Nanobody substitutions against Methanofollis acylphosphatase

The target is an acylphosphatase from Methanofollis, or possibly one domain of it, and the binder is a 113-residue nanobody. Every structure and change in binding here comes from prediction, not measurement.

Target: MTGVHRIEMGVNGRVQGVGYRSFVAGCAARTGVSGYVRNLPDGTVEIVAEGDAADLATFLDAVEAQDEPVISVEGITISLTEPTGEFTGFDARFGDRKEEIFKRSMLALDLMKEVLKTEENLLAEQKKTNKLLEEILKIRQQ

Starting nanobody: QVQLQESGGGLVQAGGSLRLSCAASGNERPIRVMGWYRQAPGKEREFVAAITGDRVTFYADSVKGRFTISRDNAKNTVYLQMNSLKPEDTAVYYCASANRKYWGQGTQVTVSS

A model of the two together, with the target as the first chain:
């Protein structure tokens, strides 16, 4: 097929259980590439995409997710392969639901820990403020 | 501040060759995918070629087999070797990141018949 290219990608980093597949599907929608994204058992994400050269170049840059706060792409391996024309759209493939839920639960607990630490710091500052106000009130009653 | 600077444009006869260079500076993180676009008078800017940090390449059909994109990561520079030039290749050539966030000023390539 003239003008159609195919890339196969392996993505490593904090890329499972963090919304990366949905993010990649969004990148595909904006660029018009077809293919799929899925989690692999080794913790990486596989992406296969077909489209014209300009769209694939834009897509490849976008899936690095550089502006995302939770997703962390540490590396991408890329293979240029012969296009098959097998895809009619872009499919975000989900695997075993129990494994997916567990990974999301562990991340949620980590993020909750960060929030709770921030709240503890805010509470400590509030206690300091209240103590200062009590001292001010004692001075005024003199 | 990321800056892209093209060089190597000029006037050449049909069948000739030119080599364009694009030097990147000011980037705190690697620009993973770099490319070349061109704009002929009265036409929209069109994709020419792109290259990844791992040196995977993409070409528009109109230049495939005639143009070669390459990069030197140590020099933070991308090159476009243009062979077998045709009058239809006449355009301003722009270096850009693949997300089109950063653009150079452009360099004129003119191919006479």
């Amino acid at each position: 097929m003239t003008g159609v290219h195919r890339i196969e990608m392996g993505v490593n980093g904090r890329v499972q259980g963090v919304g990366y597949r949905s993010f990649v599907a969004g990148c595909a929608a904006r660029t018009g590439v077809s293919g799929y994204v899925r989690n692999l058992p080794d913790g990486t994400v596989e992406i296969v995409a077909e489209g014209d050269a300009a769209d694939l170049a834009t897509f490849l840059d976008a899936v690095e997710a550089q502006d995302e706060p939770v997703i962390s792409v540490e590396g991408i391996t890329i293979s240029l392969t012969e296009p098959t024309g097998e895809f009619t759209g872009f499919d975000a493939r989900f695997g075993d639901r129990k494994e997916e839920i567990f990974k999301r639960s562990m991340l949620a607990l980590d993020l909750m820990k960060e929030v709770l630490k921030t709240e503890e710091n805010l509470l400590a500052e509030q206690k300091k403020t209240n103590k200062l106000l009590e001292e001010i009130l004692k001075i005024r009653q003199q | 501040q990321v800056q892209l600077q093209e060089s190597g444009g000029g006037l050449v006869q049909a069948g000739g060759s030119l080599r364009l260079s694009c030097a990147a500076s000011g980037n705190e993180r690697p620009i993973r995918v770099m490319g070349w676009y061109r704009q002929a008078p009265g036409k929209e800017r069109e994709f020419v070629a792109a290259i990844t940090g791992d040196r995977v390449t993409f070409y528009a059909d109109s230049v495939k087999g005639r143009f070669t994109i390459s990069r030197d990561n140590a020099k933070n520079t991308v090159y476009l070797q243009m062979n077998s030039l045709k009058p239809e290749d006449t355009a301003v050539y722009y270096c850009a990141s693949a997300n089109r966030k950063y653009w150079g000023q452009g360099t004129q390539v003119t191919v006479s018949s």

The site on the target is a helix face running from Ala53 to Glu64, the loop bearing Gln66 and Asp67, and neighbouring strand residues such as Ile7, Ile76, Ile78 and Leu80. Numbering is sequential along each chain, not an antibody scheme. All substitutions are in the binder, and each trial is compared with the reference, the best design so far.

Trial 1. T52A/Y59L likely makes the binder neither tighter nor looser. In CDR2, Ala52 rests against target Leu60 as Thr52 does, while Leu59, like Tyr59, only grazes target His5 and Ala53. Binder Arg32 gains contact with target Ile76, but the interface changes little, and the starting design remains the reference.

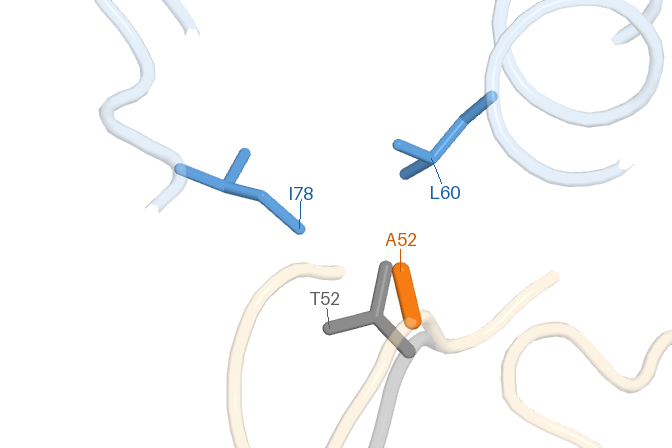
T52A near target Leu60 and Ile78, with the old side chain gray, the new one orange and target residues blue. Dashes in these pictures mark polar contacts in a single prediction; some don't hold up in repeat predictions, and the text doesn't count them.

Trial 2. All told, the F58K/N99S variant is predicted to bind much more weakly. Phe58 in CDR2 lies against target Ile7, Ala53, Leu56 and Ala57, whereas Asn99 in CDR3 merely brushes target Asp61. The variant cannot be placed reliably on the target, plausibly because a charged lysine suits that nonpolar patch poorly.

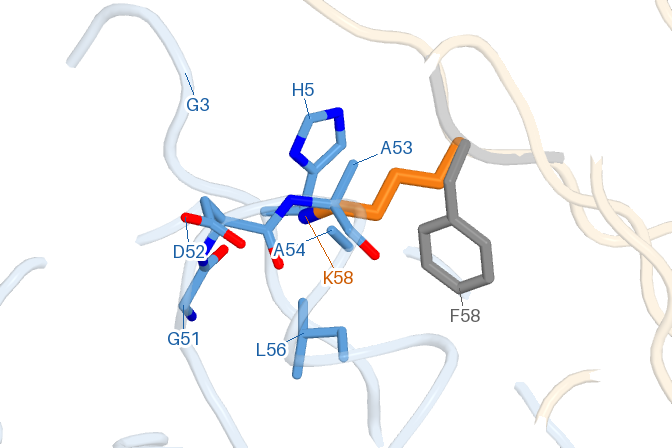
F58K laid onto the reference pose, near target His5, Asp52, Ala53 and Leu56.

Trial 3. R32Y/F58H appears, in the model, to impair binding severely. It removes the salt bridge from CDR1 Arg32 to target Glu64 and gives binder position 58 a smaller, more polar ring. No dependable complex emerges, so the effects cannot be separated.

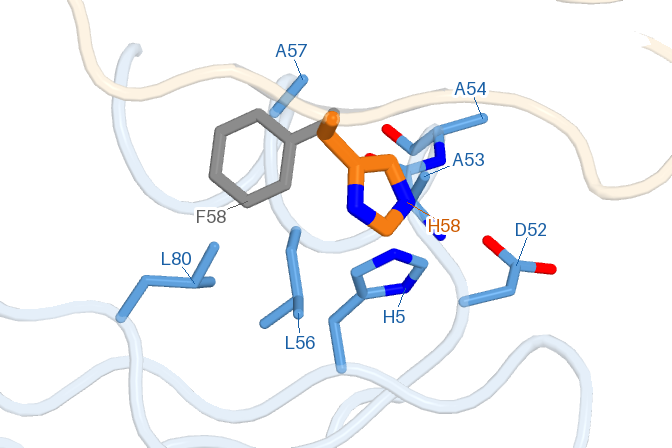
F58H laid onto the reference pose, near target Ala53, Leu56, Ala57 and Leu80.

Trial 4. Modelling suggests that, upon D54E/N99S, the binder gains affinity. Both positions stay peripheral: residue 54 in CDR2 skims target Ile76 and Ile78, and residue 99 skims target Asp61. Elsewhere, binder Arg32 now meets target Ile76, and the backbone of binder Val33 hydrogen-bonds to target Asp61. The benefit may therefore be indirect, and neither substitution can take sole credit. This variant becomes the reference.

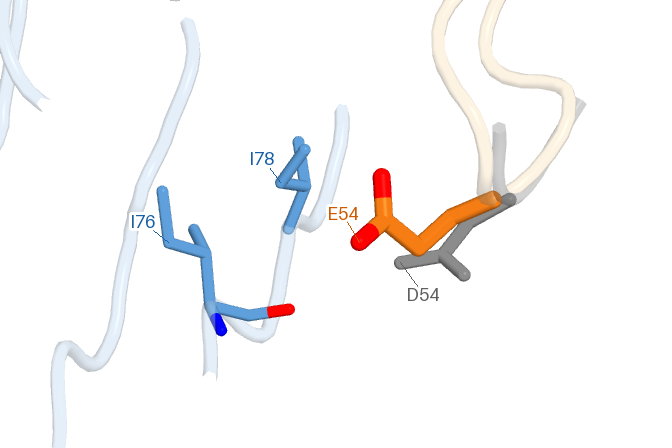
D54E beside target Ile76 and Ile78.

Trial 5. The T52A/F58V variant's predicted affinity falls sharply. In the new reference, binder Phe58 also reaches target Leu60 and Leu80, and valine is probably too short to cover so broad a patch. The variant's pose is uncertain, but T52A was tolerated in trial 1, which points to F58V.

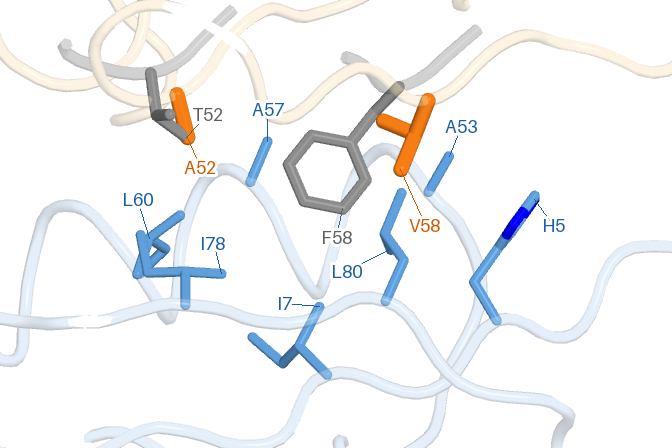
F58V and T52A near target Ile7, Ala53, Ala57, Leu60 and Leu80.

Trial 6. Upon F58Y/Y59I, the complex is expected to form far less readily. Binder Tyr59 is marginal to the interface, while Phe58 is central. Tyrosine keeps the ring but adds a hydroxyl that may find neither room nor a partner among the target's nonpolar side chains. No reliable structure is available to check this.

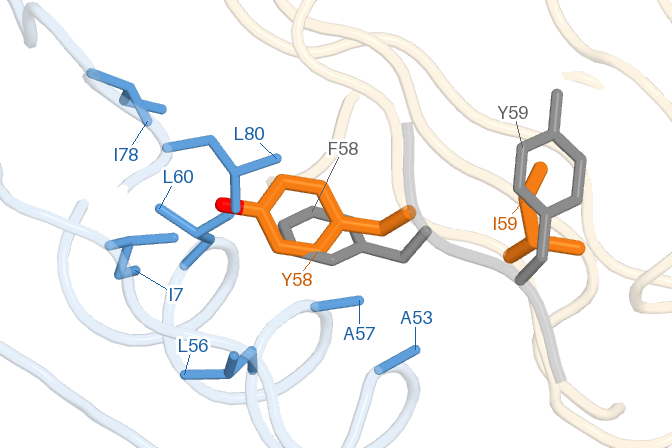
F58Y and Y59I near target Ile7, Ala53, Leu56, Leu60 and Leu80.

Trial 7. E54W/R100E likely makes the binder much looser. Binder Glu54 has only glancing contact with target Ile76 and Ile78, as does CDR3 Arg100 with target Ala54 and Thr58. These contacts do not explain why the model loses a clear binding mode, though tryptophan's bulk or the charge reversal near an acidic helix could contribute.

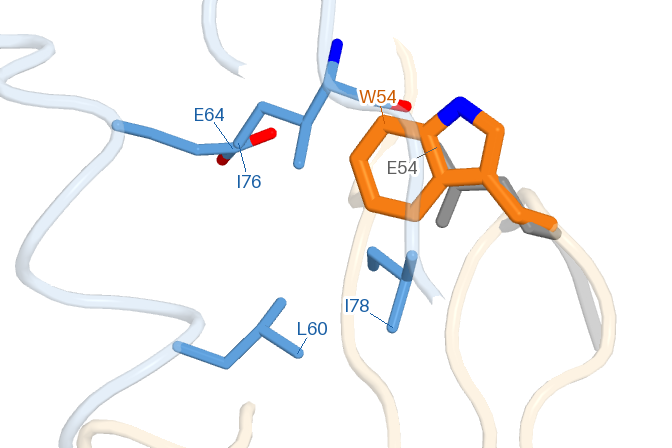
E54W near target Leu60, Glu64, Ile76 and Ile78.

Trial 8. All told, the R32Q/S99R variant is computed to bind far more weakly. Binder Arg32 pairs with target Glu64 and leans on target Ile76; glutamine offers neither its charge nor its reach. Arginine at binder position 99 may also crowd target Asp61. With the pose unresolved, either could be responsible.

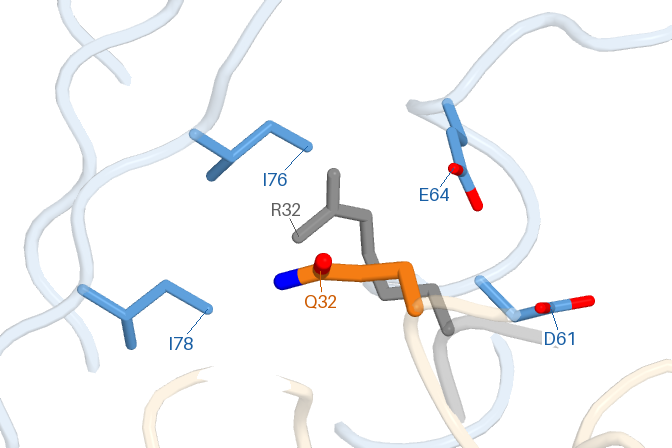
R32Q near target Asp61, Glu64, Ile76 and Ile78.

Trial 9. F58Y/S99D appears to impair predicted binding greatly. The extra hydroxyl again faces the target's hydrophobic patch, and binder Asp99 would bring a negative charge close to target Asp61. Both are plausible liabilities, and no trustworthy complex results.

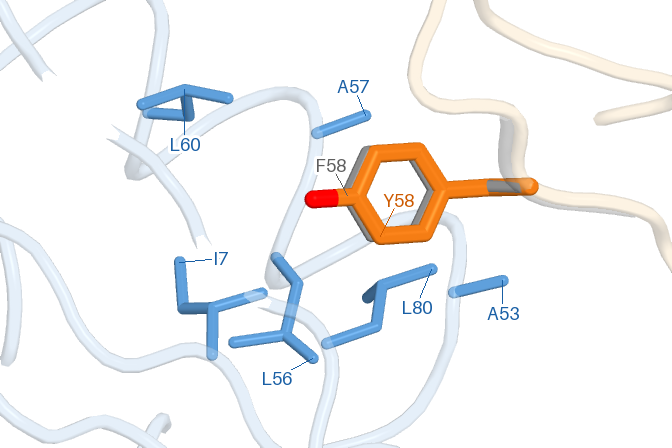
F58Y laid onto the reference pose, near target Ile7, Leu56, Leu60 and Leu80.

Trial 10. Modelling suggests that, upon R32K/A50L, the binder loses much of its affinity. Lysine retains the charge facing target Glu64 but lacks arginine's flat end group for packing. In CDR2, leucine may not fit where Ala50 just reaches target Ala57. The variant has no well-defined pose to distinguish these possibilities.

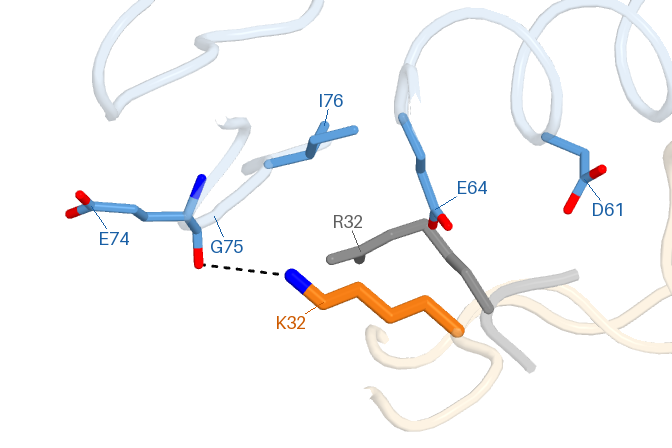
R32K near target Asp61, Glu64 and Ile76.

Trial 11. The V33R/T57F variant's modelled affinity drops steeply, and its placement is unreliable. Val33 in CDR1 nestles against target Ala57, Leu60 and Asp61, close enough for its backbone to bond to Asp61. Arginine may be too large there, despite the nearby acid. Thr57 in CDR2 only brushes target Leu80.

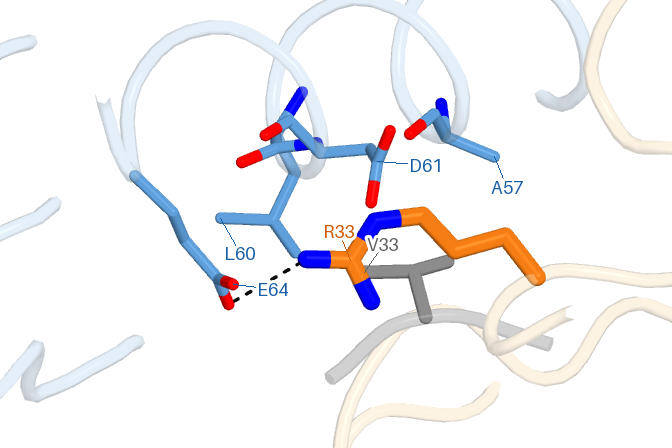
V33R near target Ala57, Leu60, Asp61 and Glu64.

Trial 12. Upon V33R/Y59R, the complex is predicted to form much less readily, again without a credible pose. Binder Tyr59 contributes little direct contact and accepted leucine in trial 1. Arginine there may still be harmful, but the repeated loss makes V33R the likelier cause.

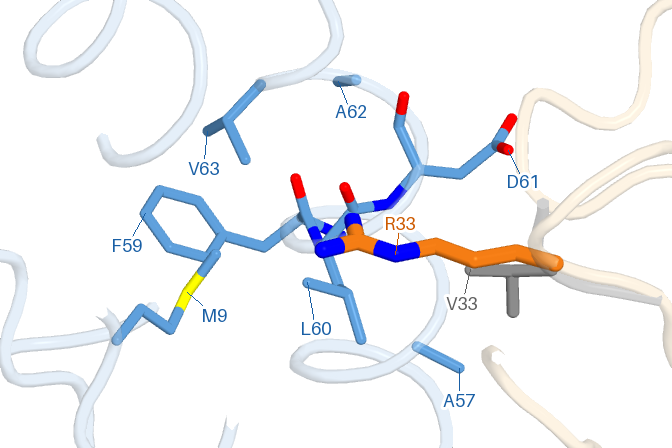
V33R laid onto the reference pose, near target Ala57, Leu60, Asp61 and Val63.

Trial 13. T57M/A98F likely makes the binder looser. Ala98 in CDR3 sits against target Ala57, with a backbone hydrogen bond to target Thr58. Phe98 keeps the Ala57 contact but packs against target Asp61, and its backbone bond moves to that residue. Binder Met57 loses threonine's faint touch on target Leu80. The larger ring may shift CDR3 unfavorably, although its effect is not isolated.

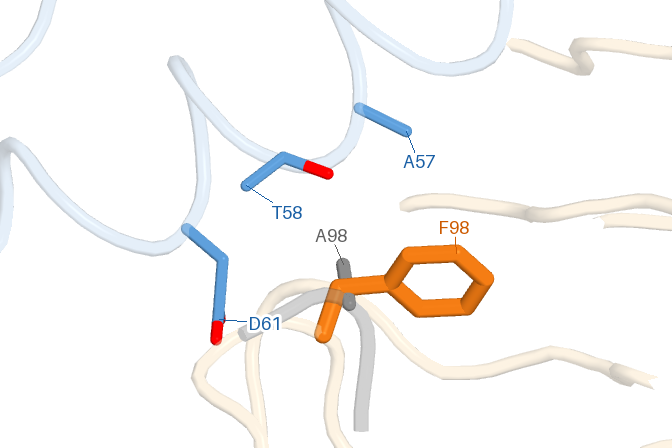
A98F beside target Ala57, Thr58 and Asp61.

Trial 14. All told, the R32Y/K101R variant is predicted to bind far more strongly. Binder Tyr32 gives up arginine's salt bridge but spreads across target Leu60, Glu64 and Ile76. In CDR3, Lys101 has no lasting target contact, whereas Arg101 forms a salt bridge with target Asp67. Binder Arg29 and the Pro30 backbone engage target Gln66, and binder Glu54 settles against target Ile76. Contacts from binder Thr52, Val56 and Phe58 to target Leu60, Ile78 and Ala57, respectively, are lost. Broader packing and the new charge pair probably outweigh those losses, though their shares are unknown. The result also suggests that F58H drove the loss in trial 3. This variant becomes the reference.

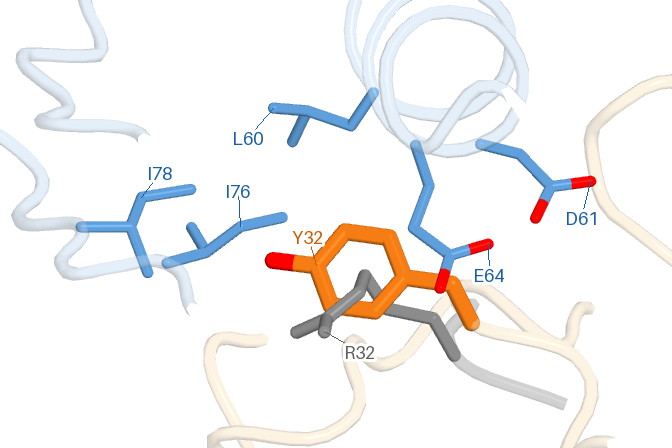
R32Y near target Leu60, Glu64 and Ile76.

Trial 15. Y32F/F58Y appears to impair modelled binding severely, leaving no convincing complex. It removes a hydroxyl from the binder ring beside target Glu64 and adds one to the ring facing target Ile7, Leu56 and Leu80. F58Y has accompanied a large loss with each partner tried, so Y32F cannot be judged separately.

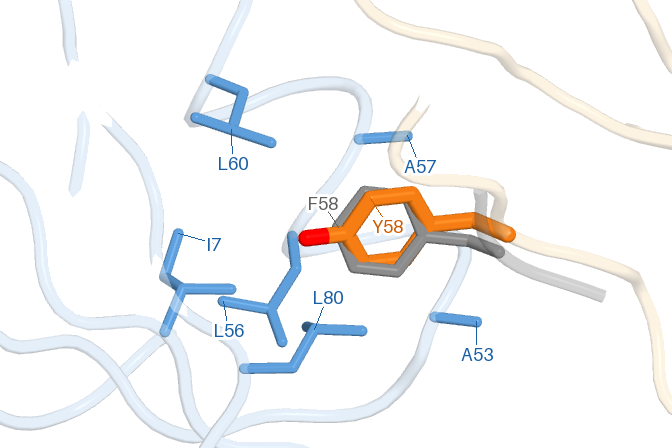
F58Y near target Ile7, Ala53, Leu56, Leu60 and Leu80.

The best design overall is that of trial 14, carrying R32Y/D54E/N99S/K101R. Its interface is confidently modelled, and it is predicted to bind far better than the starting nanobody.

Final nanobody: QVQLQESGGGLVQAGGSLRLSCAASGNERPIYVMGWYRQAPGKEREFVAAITGERVTFYADSVKGRFTISRDNAKNTVYLQMNSLKPEDTAVYYCASASRRYWGQGTQVTVSS

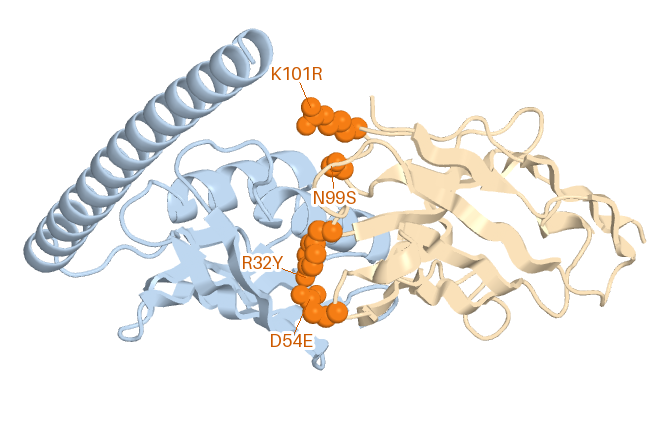
The final complex, with the target pale blue, the binder pale orange and side chains that differ from the start as orange spheres.

Against this target, the predictions favor a nonpolar core with polar contacts alongside it. Binder Phe58 covers target Ile7, Ala53, Leu56, Leu60 and Leu80, supported by binder Phe47 on the helix and Val56 on the strand. Tyrosine at binder position 32 bridges helix and strand, while compact Val33 and Ala98 let the binder's backbone hydrogen-bond to target Asp61 and Thr58. In the final design, binder Ser99 also bonds to target Asp61, binder Glu54 packs against target Ile76 and Ile78, and binder Arg29 and Arg101 pair with target Glu64 and Asp67.

The predictions disfavor replacing binder Phe58, even with tyrosine, and placing arginine at binder position 33. More tentatively, they disfavor bulky residues at binder positions 50, 54 and 98, charge at 99, glutamate at 100, and glutamine or lysine at 32. Since all substitutions were tried in pairs, these single-position preferences remain inferences.